Target, a helix-turn-helix DNA-binding protein from Megasphaera: MPKVNLEFIKKRRKELHITQAEMATALGLSSSSGYNHYENGNRRFTANIMPMMAKILKCSIENLYT

Starting antibody Fv: VH: EVQLVESGGGLVQPGGSLRLSCAASGFIEDYLFLSWVRQAPGKGLEWVATITVETGITYYLDSVKGRFTISRDSSKNTLYLQMNSLRAEDTAVYYCAPLGSTPSSYWGQGTLVTVSS VL: DIQMTQSPSSLSASVGDRVTITCKASQNINKNLAWYQQKPGKAPKTLIYLASKLDTGVPSRFSGSGSGTDFTLTISSLQPEDFATYFCLQSEQIPYTFGQGTKVEIK

Backbone model:
Amino acid sequence: MPKVNLEFIKKRRKELHITQAEMATALGLSSSSGYNHYENGNRRFTANIMPMMAKILKCSIENLYT
Amino acid sequence: EVQLVESGGGLVQPGGSLRLSCAASGFIEDYLFLSWVRQAPGKGLEWVATITVETGITYYLDSVKGRFTISRDSSKNTLYLQMNSLRAEDTAVYYCAPLGSTPSSYWGQGTLVTVSS
Amino acid sequence: DIQMTQSPSSLSASVGDRVTITCKASQNINKNLAWYQQKPGKAPKTLIYLASKLDTGVPSRFSGSGSGTDFTLTISSLQPEDFATYFCLQSEQIPYTFGQGTKVEIK
Repeated sequence: MPKVNLEFIKKRRKELHITQAEMATALGLSSSSGYNHYENGNRRFTANIMPMMAKILKCSIENLYT
Repeated sequence: EVQLVESGGGLVQPGGSLRLSCAASGFIEDYLFLSWVRQAPGKGLEWVATITVETGITYYLDSVKGRFTISRDSSKNTLYLQMNSLRAEDTAVYYCAPLGSTPSSYWGQGTLVTVSS
Repeated sequence: DIQMTQSPSSLSASVGDRVTITCKASQNINKNLAWYQQKPGKAPKTLIYLASKLDTGVPSRFSGSGSGTDFTLTISSLQPEDFATYFCLQSEQIPYTFGQGTKVEIK
């Protein structure tokens, strides 16, 4: 089963020099801490967020899964 | 490097409307989001609205919700702020501001909006 | 909403002085704080982001520190071009909020 690749997401965000606060704003989230919960695996990314993640991280949606 | 130039300010009566423009030179796609920030005469800075560049998500200060609309025209590389139902307390210099951590990010020089009878 | 409180609201200083400005958040903002400089009639300019990182081209006499709720901007030796108003901004959560500003004036 495909699973969200948190390691890739974190690495790619850092490669692009995007802060977690910037990710939060770009994704329609209200806080940096809210984004942090997703990236650390404390909360699962929703299906609605994943296409936006691909755009922000300049990658394919398939890259976001193992 | 992206340069931002605001325009569209002026004198307007209460209840009136104005549309501010922020023309970008360069690659606006270098920003994740752009914002309007205002400064009343002799006062501090106040965040007004943000639009995300790639996804078009908008955020507003509570006191402007329903009256102001932030939008973007990618074909013209331009950010807009449509201001309706203007009030005296909306009087300010309005800046187009890249509030992220993008290096060498410059605010525009601002455009003055005066709401007065 | 997160309230940002700057201290002092204004100060008078001479060229060469060490200047310290503080910003206090009403709740934890981690390191999601920026400092801006604004000269009269000009747009604000970024000095520091992520509490302590200097923006490109900012002189090394500027430094920032802090985390959580208490943050400090320091100018180690004030120069004539540093007479300005300084603002902090929190980006931890929407709505983004600025401190009220600190005006640094010639003594």

The site ran from Leu16 to Ser32, covering a helix and its flanking loops, and took in nearby Met52, Lys55, Ile56 and Lys58. Antibody residues carry H: (heavy) or L: (light), target residues have no prefix, and numbering is sequential along each chain. All structures were models, and their binding was predicted rather than measured.

## Step 1

The replacements were H:Thr102Arg, L:Ser91Leu and L:Gln93Gly. The threonine had grazed Glu22, the serine had grazed Ala21, and the glutamine had rested on Ser31. With these changes, the predicted interaction was reinforced, and the variant became the current lead.

The arginine brushed Leu16, His17 and Ile18, the leucine stayed marginal, and the glycine lost contact. Elsewhere, H:Glu54 gained a salt bridge to Lys58 and H:Thr55 packed against Ile56, while some hydrogen bonds disappeared. The gain may have been indirect.

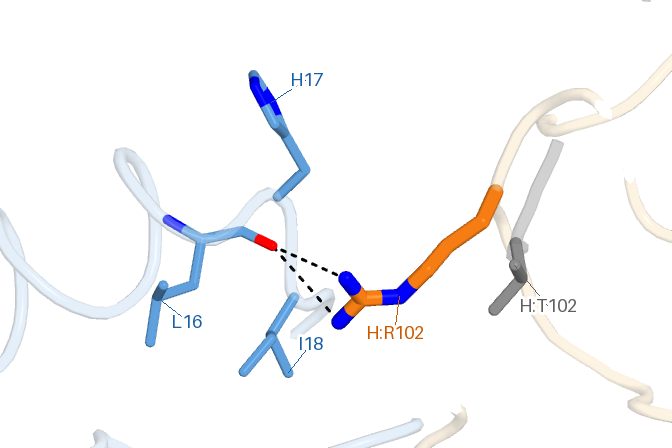
H:Thr102Arg near Leu16, His17 and Ile18, with the old side chain gray, the new one orange and target residues blue. These views use one predicted model apiece and draw its polar contacts as dashes; the description keeps to bonds found in a majority of the models.

## Step 2

H:Asp30Leu, H:Phe33Tyr and L:Asn30Tyr came together. The aspartate had no stable contact, the phenylalanine lay across Glu22, Thr25 and Ala26, and the asparagine hydrogen-bonded to Ser32. The modelled interface bound worse than the current lead's.

H:Leu30 made no lasting contact, H:Tyr33 lost Ala26, and L:Tyr30 only skimmed Ser32 and Ser33. Either lost contact could have contributed.

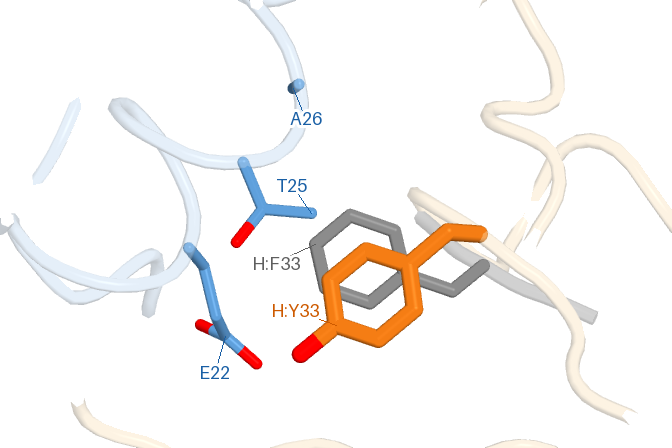
H:Phe33Tyr with Glu22, Thr25 and Ala26.

## Step 3

H:Thr52Val changed a CDR-H2 residue that packed against Thr25 and Ala26. Predicted affinity probably rose, and this variant became the current lead.

Valine kept the Ala26 contact. H:Leu32 also reached Ala26, L:Ile94 met Thr25, and the H:Glu29 backbone bonded to Lys58. Exchanging a hydroxyl for a methyl preserved the shape and likely suited the nonpolar alanine.

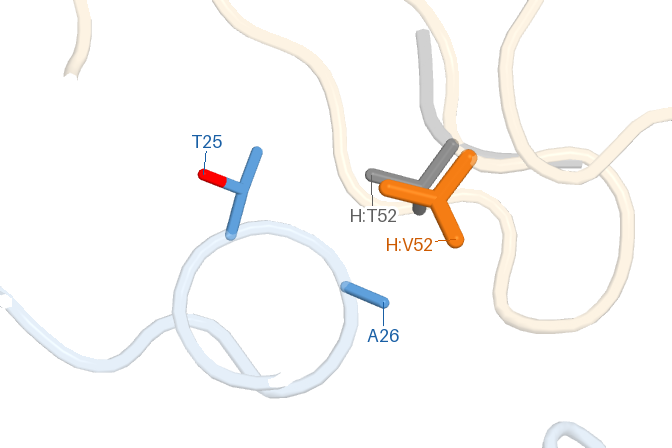
H:Thr52Val beside Thr25 and Ala26.

## Step 4

This step combined H:Val52His, H:Ser101Leu and L:Asn30Ser. The valine sat on Ala26, the serine bonded to Glu22 through backbone and side chain, and the asparagine grazed Ser32. The computed interaction was severely undermined.

Histidine still touched Ala26, but H:Leu32 no longer did. H:Leu101 met Thr19 and kept only the backbone bond to Glu22, while L:Ser30 lost contact. A bulky polar ring at Ala26 and the missing serine hydroxyl were both plausible costs.

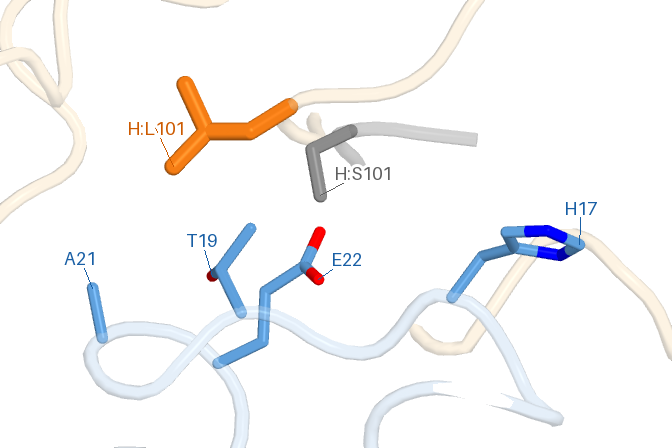
H:Ser101Leu with His17, Thr19, Ala21 and Glu22.

## Step 5

Next came H:Leu32Val, H:Arg102Pro and L:Tyr96Phe. The leucine packed against Ile18, Glu22 and Ala26, the arginine bonded to the Leu16 backbone, and the tyrosine brushed Thr25. The interface was predicted to bind worse.

Valine retained only Ile18, proline lost contact, and phenylalanine still brushed Thr25. H:Phe33 also left Ala26. Valine may have been too short, though its effect was not isolated.

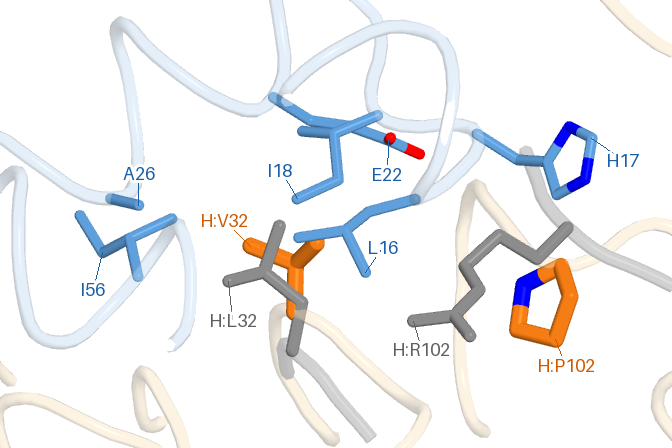
H:Leu32Val and H:Arg102Pro with Leu16, Ile18, Glu22 and Ala26.

## Step 6

H:Asp30Asn removed a charge from a residue with no stable target contact. Predicted affinity probably stayed level with the current lead, which was kept.

Asparagine found no partner either, suggesting that this charge mattered little.

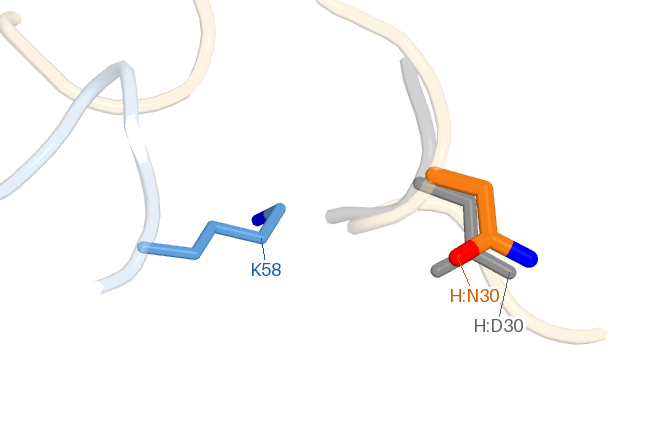
H:Asp30Asn shown with Lys58.

## Step 7

The replacements were H:Gly100Asn, L:Leu50Tyr and L:Glu92Asp. Glycine and leucine had lightly touched Glu22 and Thr19, respectively, and glutamate bonded to Ser32. The modelled interaction was essentially undisturbed, and none was adopted.

Asparagine remained marginal, tyrosine packed against Thr19, and aspartate preserved the Ser32 bond. Heavy-chain contacts with Leu16, Ala26 and Lys55 were lost, perhaps offsetting the added packing.

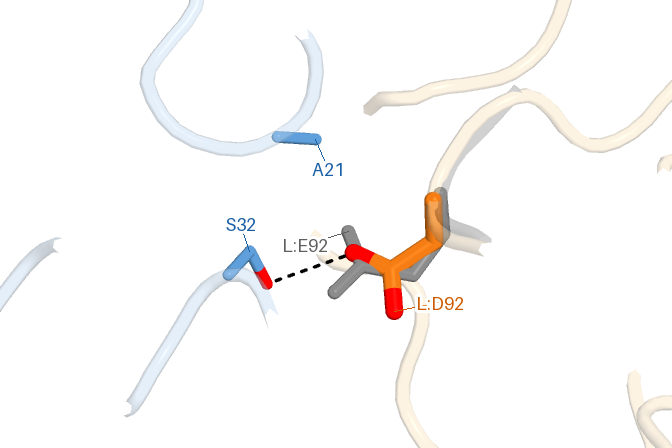
L:Glu92Asp near Ala21 and Ser32.

## Step 8

H:Leu32Tyr altered the CDR-H1 leucine lying against Ile18, Glu22 and Ala26. The computed interface bound far worse.

Tyrosine kept Ile18 and reached Lys58, but gave up Glu22 and Ala26. Its long, rigid side chain apparently could not settle against the helix as leucine had.

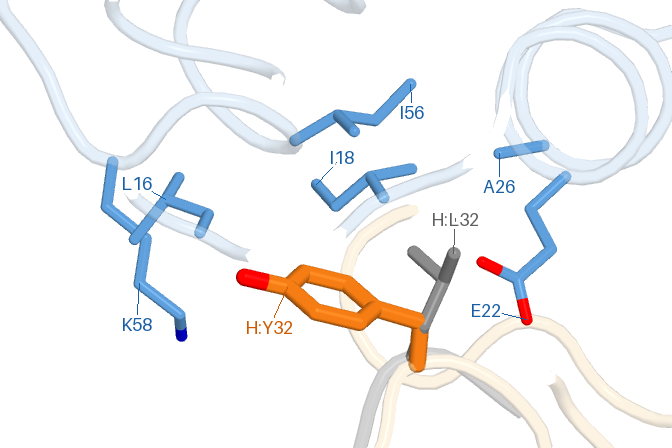
H:Leu32Tyr among Ile18, Glu22, Ala26 and Lys58.

## Step 9

L:Asn30Arg lengthened a side chain that only grazed Ser32. Expected affinity probably stayed level, so the current lead stood.

Arginine hydrogen-bonded to Ser32. Such a bond may gain little if it merely replaces bonds to water.

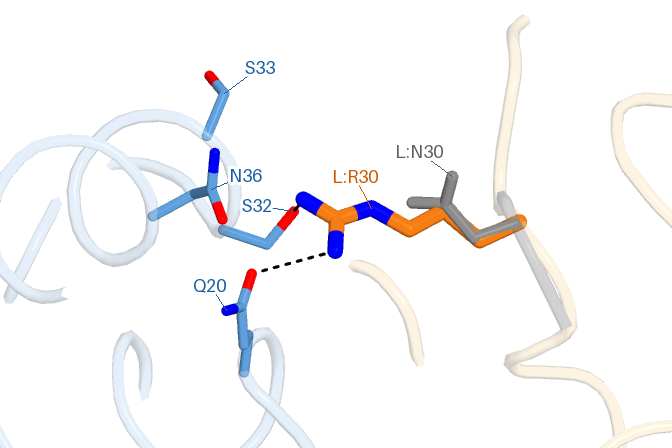
L:Asn30Arg near Gln20, Ser32, Ser33 and Asn36.

## Step 10

H:Ile57Tyr, H:Arg102Met and L:Glu92Tyr were made together. The isoleucine rested on Leu27, the arginine bonded to the Leu16 backbone, and the glutamate bonded to Ser32. They left the predicted interaction about the same and were not retained.

H:Tyr57 covered Leu27, Gly28 and Met52, methionine skimmed Leu16 and His17, and L:Tyr92 packed against Ala21 and Ser32. Broader packing may have balanced the lost hydrogen bonds.

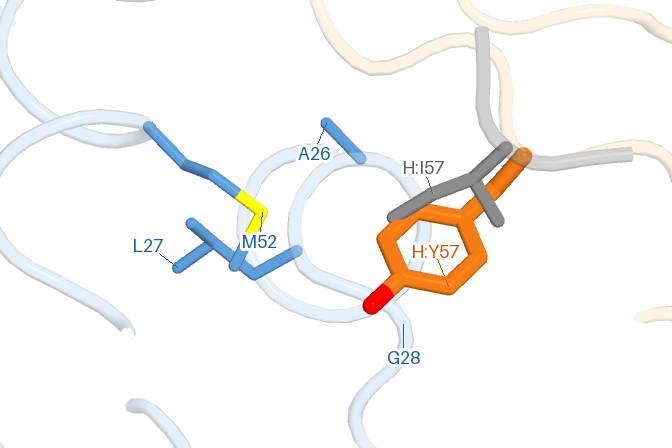
H:Ile57Tyr with Ala26, Leu27, Gly28 and Met52.

## Step 11

This step introduced H:Leu32Arg, H:Phe33His and H:Glu54Arg. The leucine touched Ile18, Glu22 and Ala26, the phenylalanine Glu22, Thr25 and Ala26, and the glutamate Lys55. In the model, the interface bound much worse.

H:Arg32 formed a salt bridge with Glu22 and bonded to the backbone of Leu16 and His17, but left Ala26. Histidine lost Glu22, H:Arg54 brought positive charge close to Lys58, and the H:Glu29 bond to that lysine vanished. Repulsion and poorer packing likely outweighed the new polar contacts.

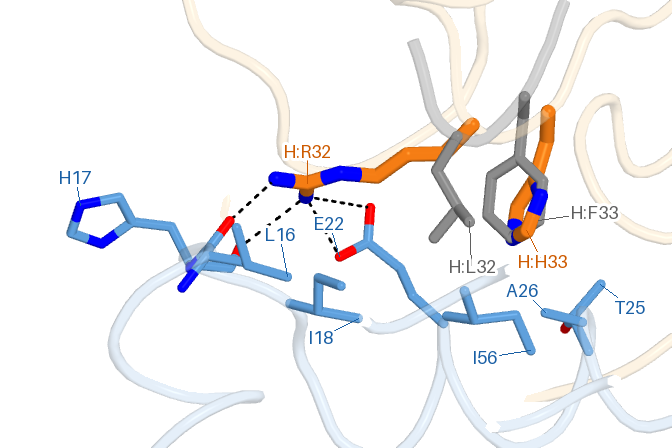
H:Leu32Arg and H:Phe33His with Leu16, His17, Ile18, Glu22, Thr25 and Ala26.

## Step 12

The replacements were H:Thr55Ile, H:Ile57Arg and L:Ile94Pro. The threonine bonded to the Ala26 backbone and touched Met52 and Ile56, while the isoleucines rested on Leu27 and Thr25, respectively. Predicted affinity probably rose, making this the current lead.

H:Ile55 packed against Met52, Lys55 and Ile56. Arginine took over the Ala26 backbone bond and lay along Leu27 and Gly28, and proline kept Thr25. The heavy-chain pair plausibly divided the work, one covering a largely nonpolar patch and the other satisfying a carbonyl near the helix end, but neither was tested alone.

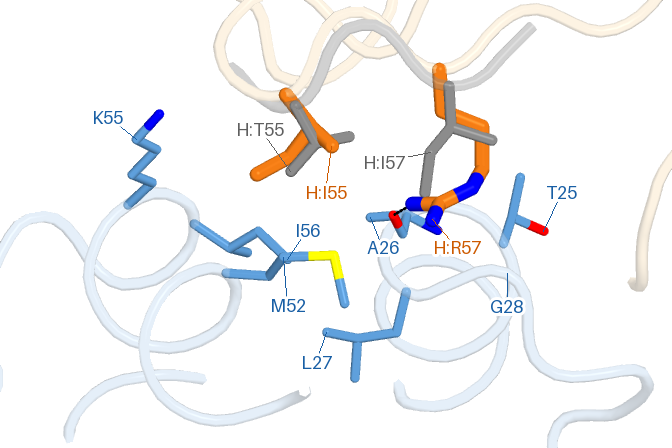
H:Ile57Arg and H:Thr55Ile with Ala26, Leu27, Gly28, Met52, Lys55 and Ile56.

## Step 13

H:Arg102Phe changed a CDR-H3 residue that by now only brushed Leu16 and His17. The computed interaction was undisturbed, and arginine stayed.

Phenylalanine merely grazed His17, suggesting a peripheral position with no particular need for charge.

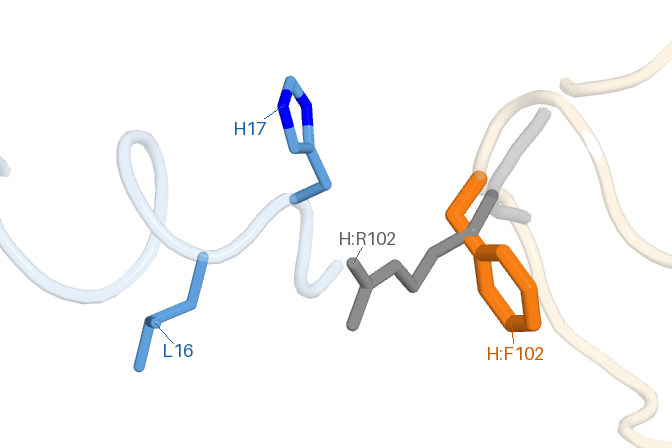
H:Arg102Phe near Leu16 and His17.

## Step 14

H:Arg57Gln, H:Tyr59Leu and L:Glu92Ile came together. The arginine bonded to the Ala26 backbone and covered Leu27 and Gly28, the tyrosine packed against Thr25 and bonded to its backbone, and the glutamate bonded to Ser32. The modelled interface bound worse than the current lead's.

All three new residues made only glancing contact, and L:Asn30 also lost a bond to Ser32. The missing hydrogen bonds and looser packing probably accounted for the decline.

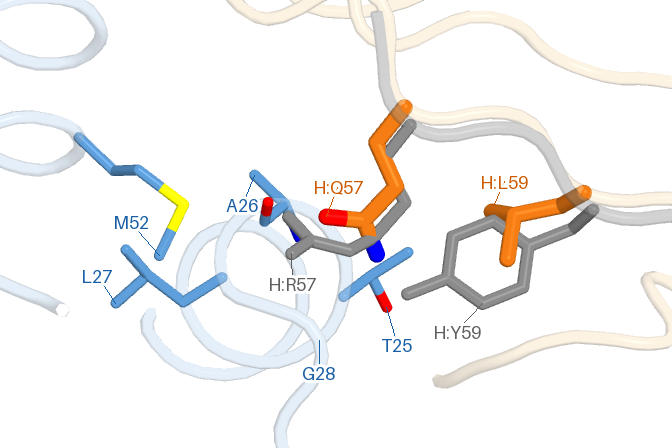
H:Arg57Gln and H:Tyr59Leu with Thr25, Ala26, Leu27 and Gly28.

## Step 15

Next were H:Ser104Gly, L:Pro94Val and L:Tyr96Trp. The serine had no stable contact, the proline packed against Thr25, and the tyrosine grazed it. Predicted affinity probably stayed level, and the current lead was kept.

Glycine remained out of contact, valine and tryptophan only skimmed Thr25, and H:Pro103 met His17. The light-chain side of Thr25 seemed tolerant.

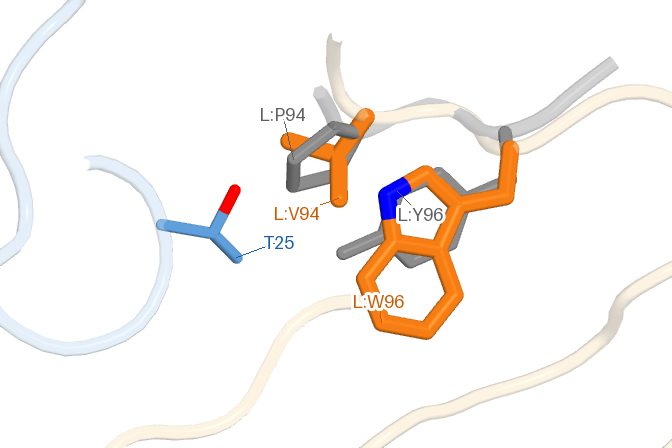
L:Pro94Val and L:Tyr96Trp beside Thr25.

## Step 16

The replacements were H:Glu54Trp, H:Tyr59Asn and L:Glu92Met. H:Glu54 had formed a salt bridge with Lys58, the tyrosine had packed against Thr25 and bonded to its backbone, and L:Glu92 had bonded to Ser32. With these changes, the predicted interaction was badly undermined.

Those bonds all disappeared, as did the one from L:Asn30 to Ser32, and the new side chains made only faint contact. Since L:Glu92 had been replaced in step 10 without net cost, the heavy-chain losses were the likelier causes.

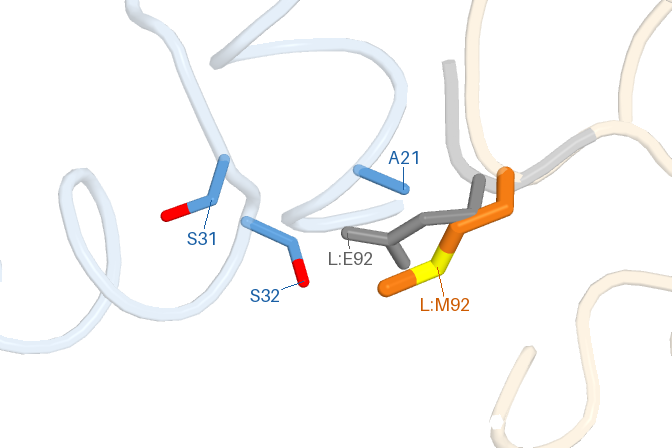
L:Glu92Met near Ala21, Ser31 and Ser32.

## What the predictions favored

The best design overall came from step 12: VH: EVQLVESGGGLVQPGGSLRLSCAASGFIEDYLFLSWVRQAPGKGLEWVATIVVEIGRTYYLDSVKGRFTISRDSSKNTLYLQMNSLRAEDTAVYYCAPLGSRPSSYWGQGTLVTVSS VL: DIQMTQSPSSLSASVGDRVTITCKASQNINKNLAWYQQKPGKAPKTLIYLASKLDTGVPSRFSGSGSGTDFTLTISSLQPEDFATYFCLQLEGPPYTFGQGTKVEIK

It carried H:Thr52Val, H:Thr55Ile, H:Ile57Arg, H:Thr102Arg, L:Ser91Leu, L:Gln93Gly and L:Ile94Pro. Its interface was modelled with confidence, and it was predicted to bind far better than the starting antibody.

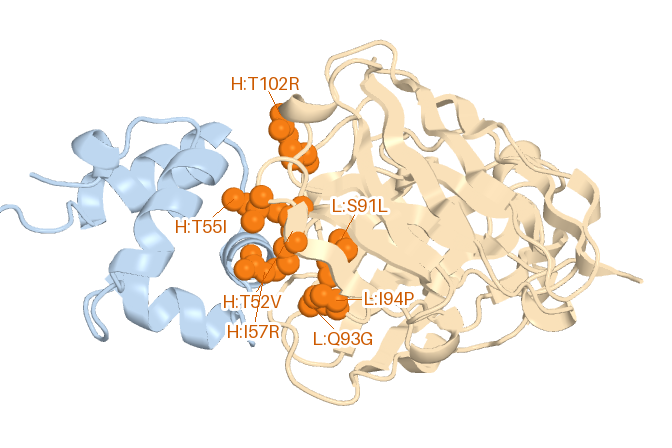
The final complex, with the target pale blue, the antibody pale orange and side chains that differ from the start as orange spheres.

The predictions favored well-fitted nonpolar side chains at the center: leucine at H:32 against Ile18, phenylalanine at H:33 across Glu22, Thr25 and Ala26, valine at H:52 on Ala26, and isoleucine at H:55 against Met52, Lys55 and Ile56. Around these, they favored arginine at H:57 and tyrosine at H:59 bonding to the target backbone, glutamate at H:54 facing Lys58, and serine at H:101 beside Glu22. L:Asn30 and L:Glu92 bonded to Ser32 but tolerated some replacements, as did H:30 and H:102.

The clearest thing to avoid was tyrosine at H:32. Variants with a shorter or charged residue there, histidine at H:52, positive charge facing Lys58, or no tyrosine at H:59 also fared worse in prediction, though each included other replacements.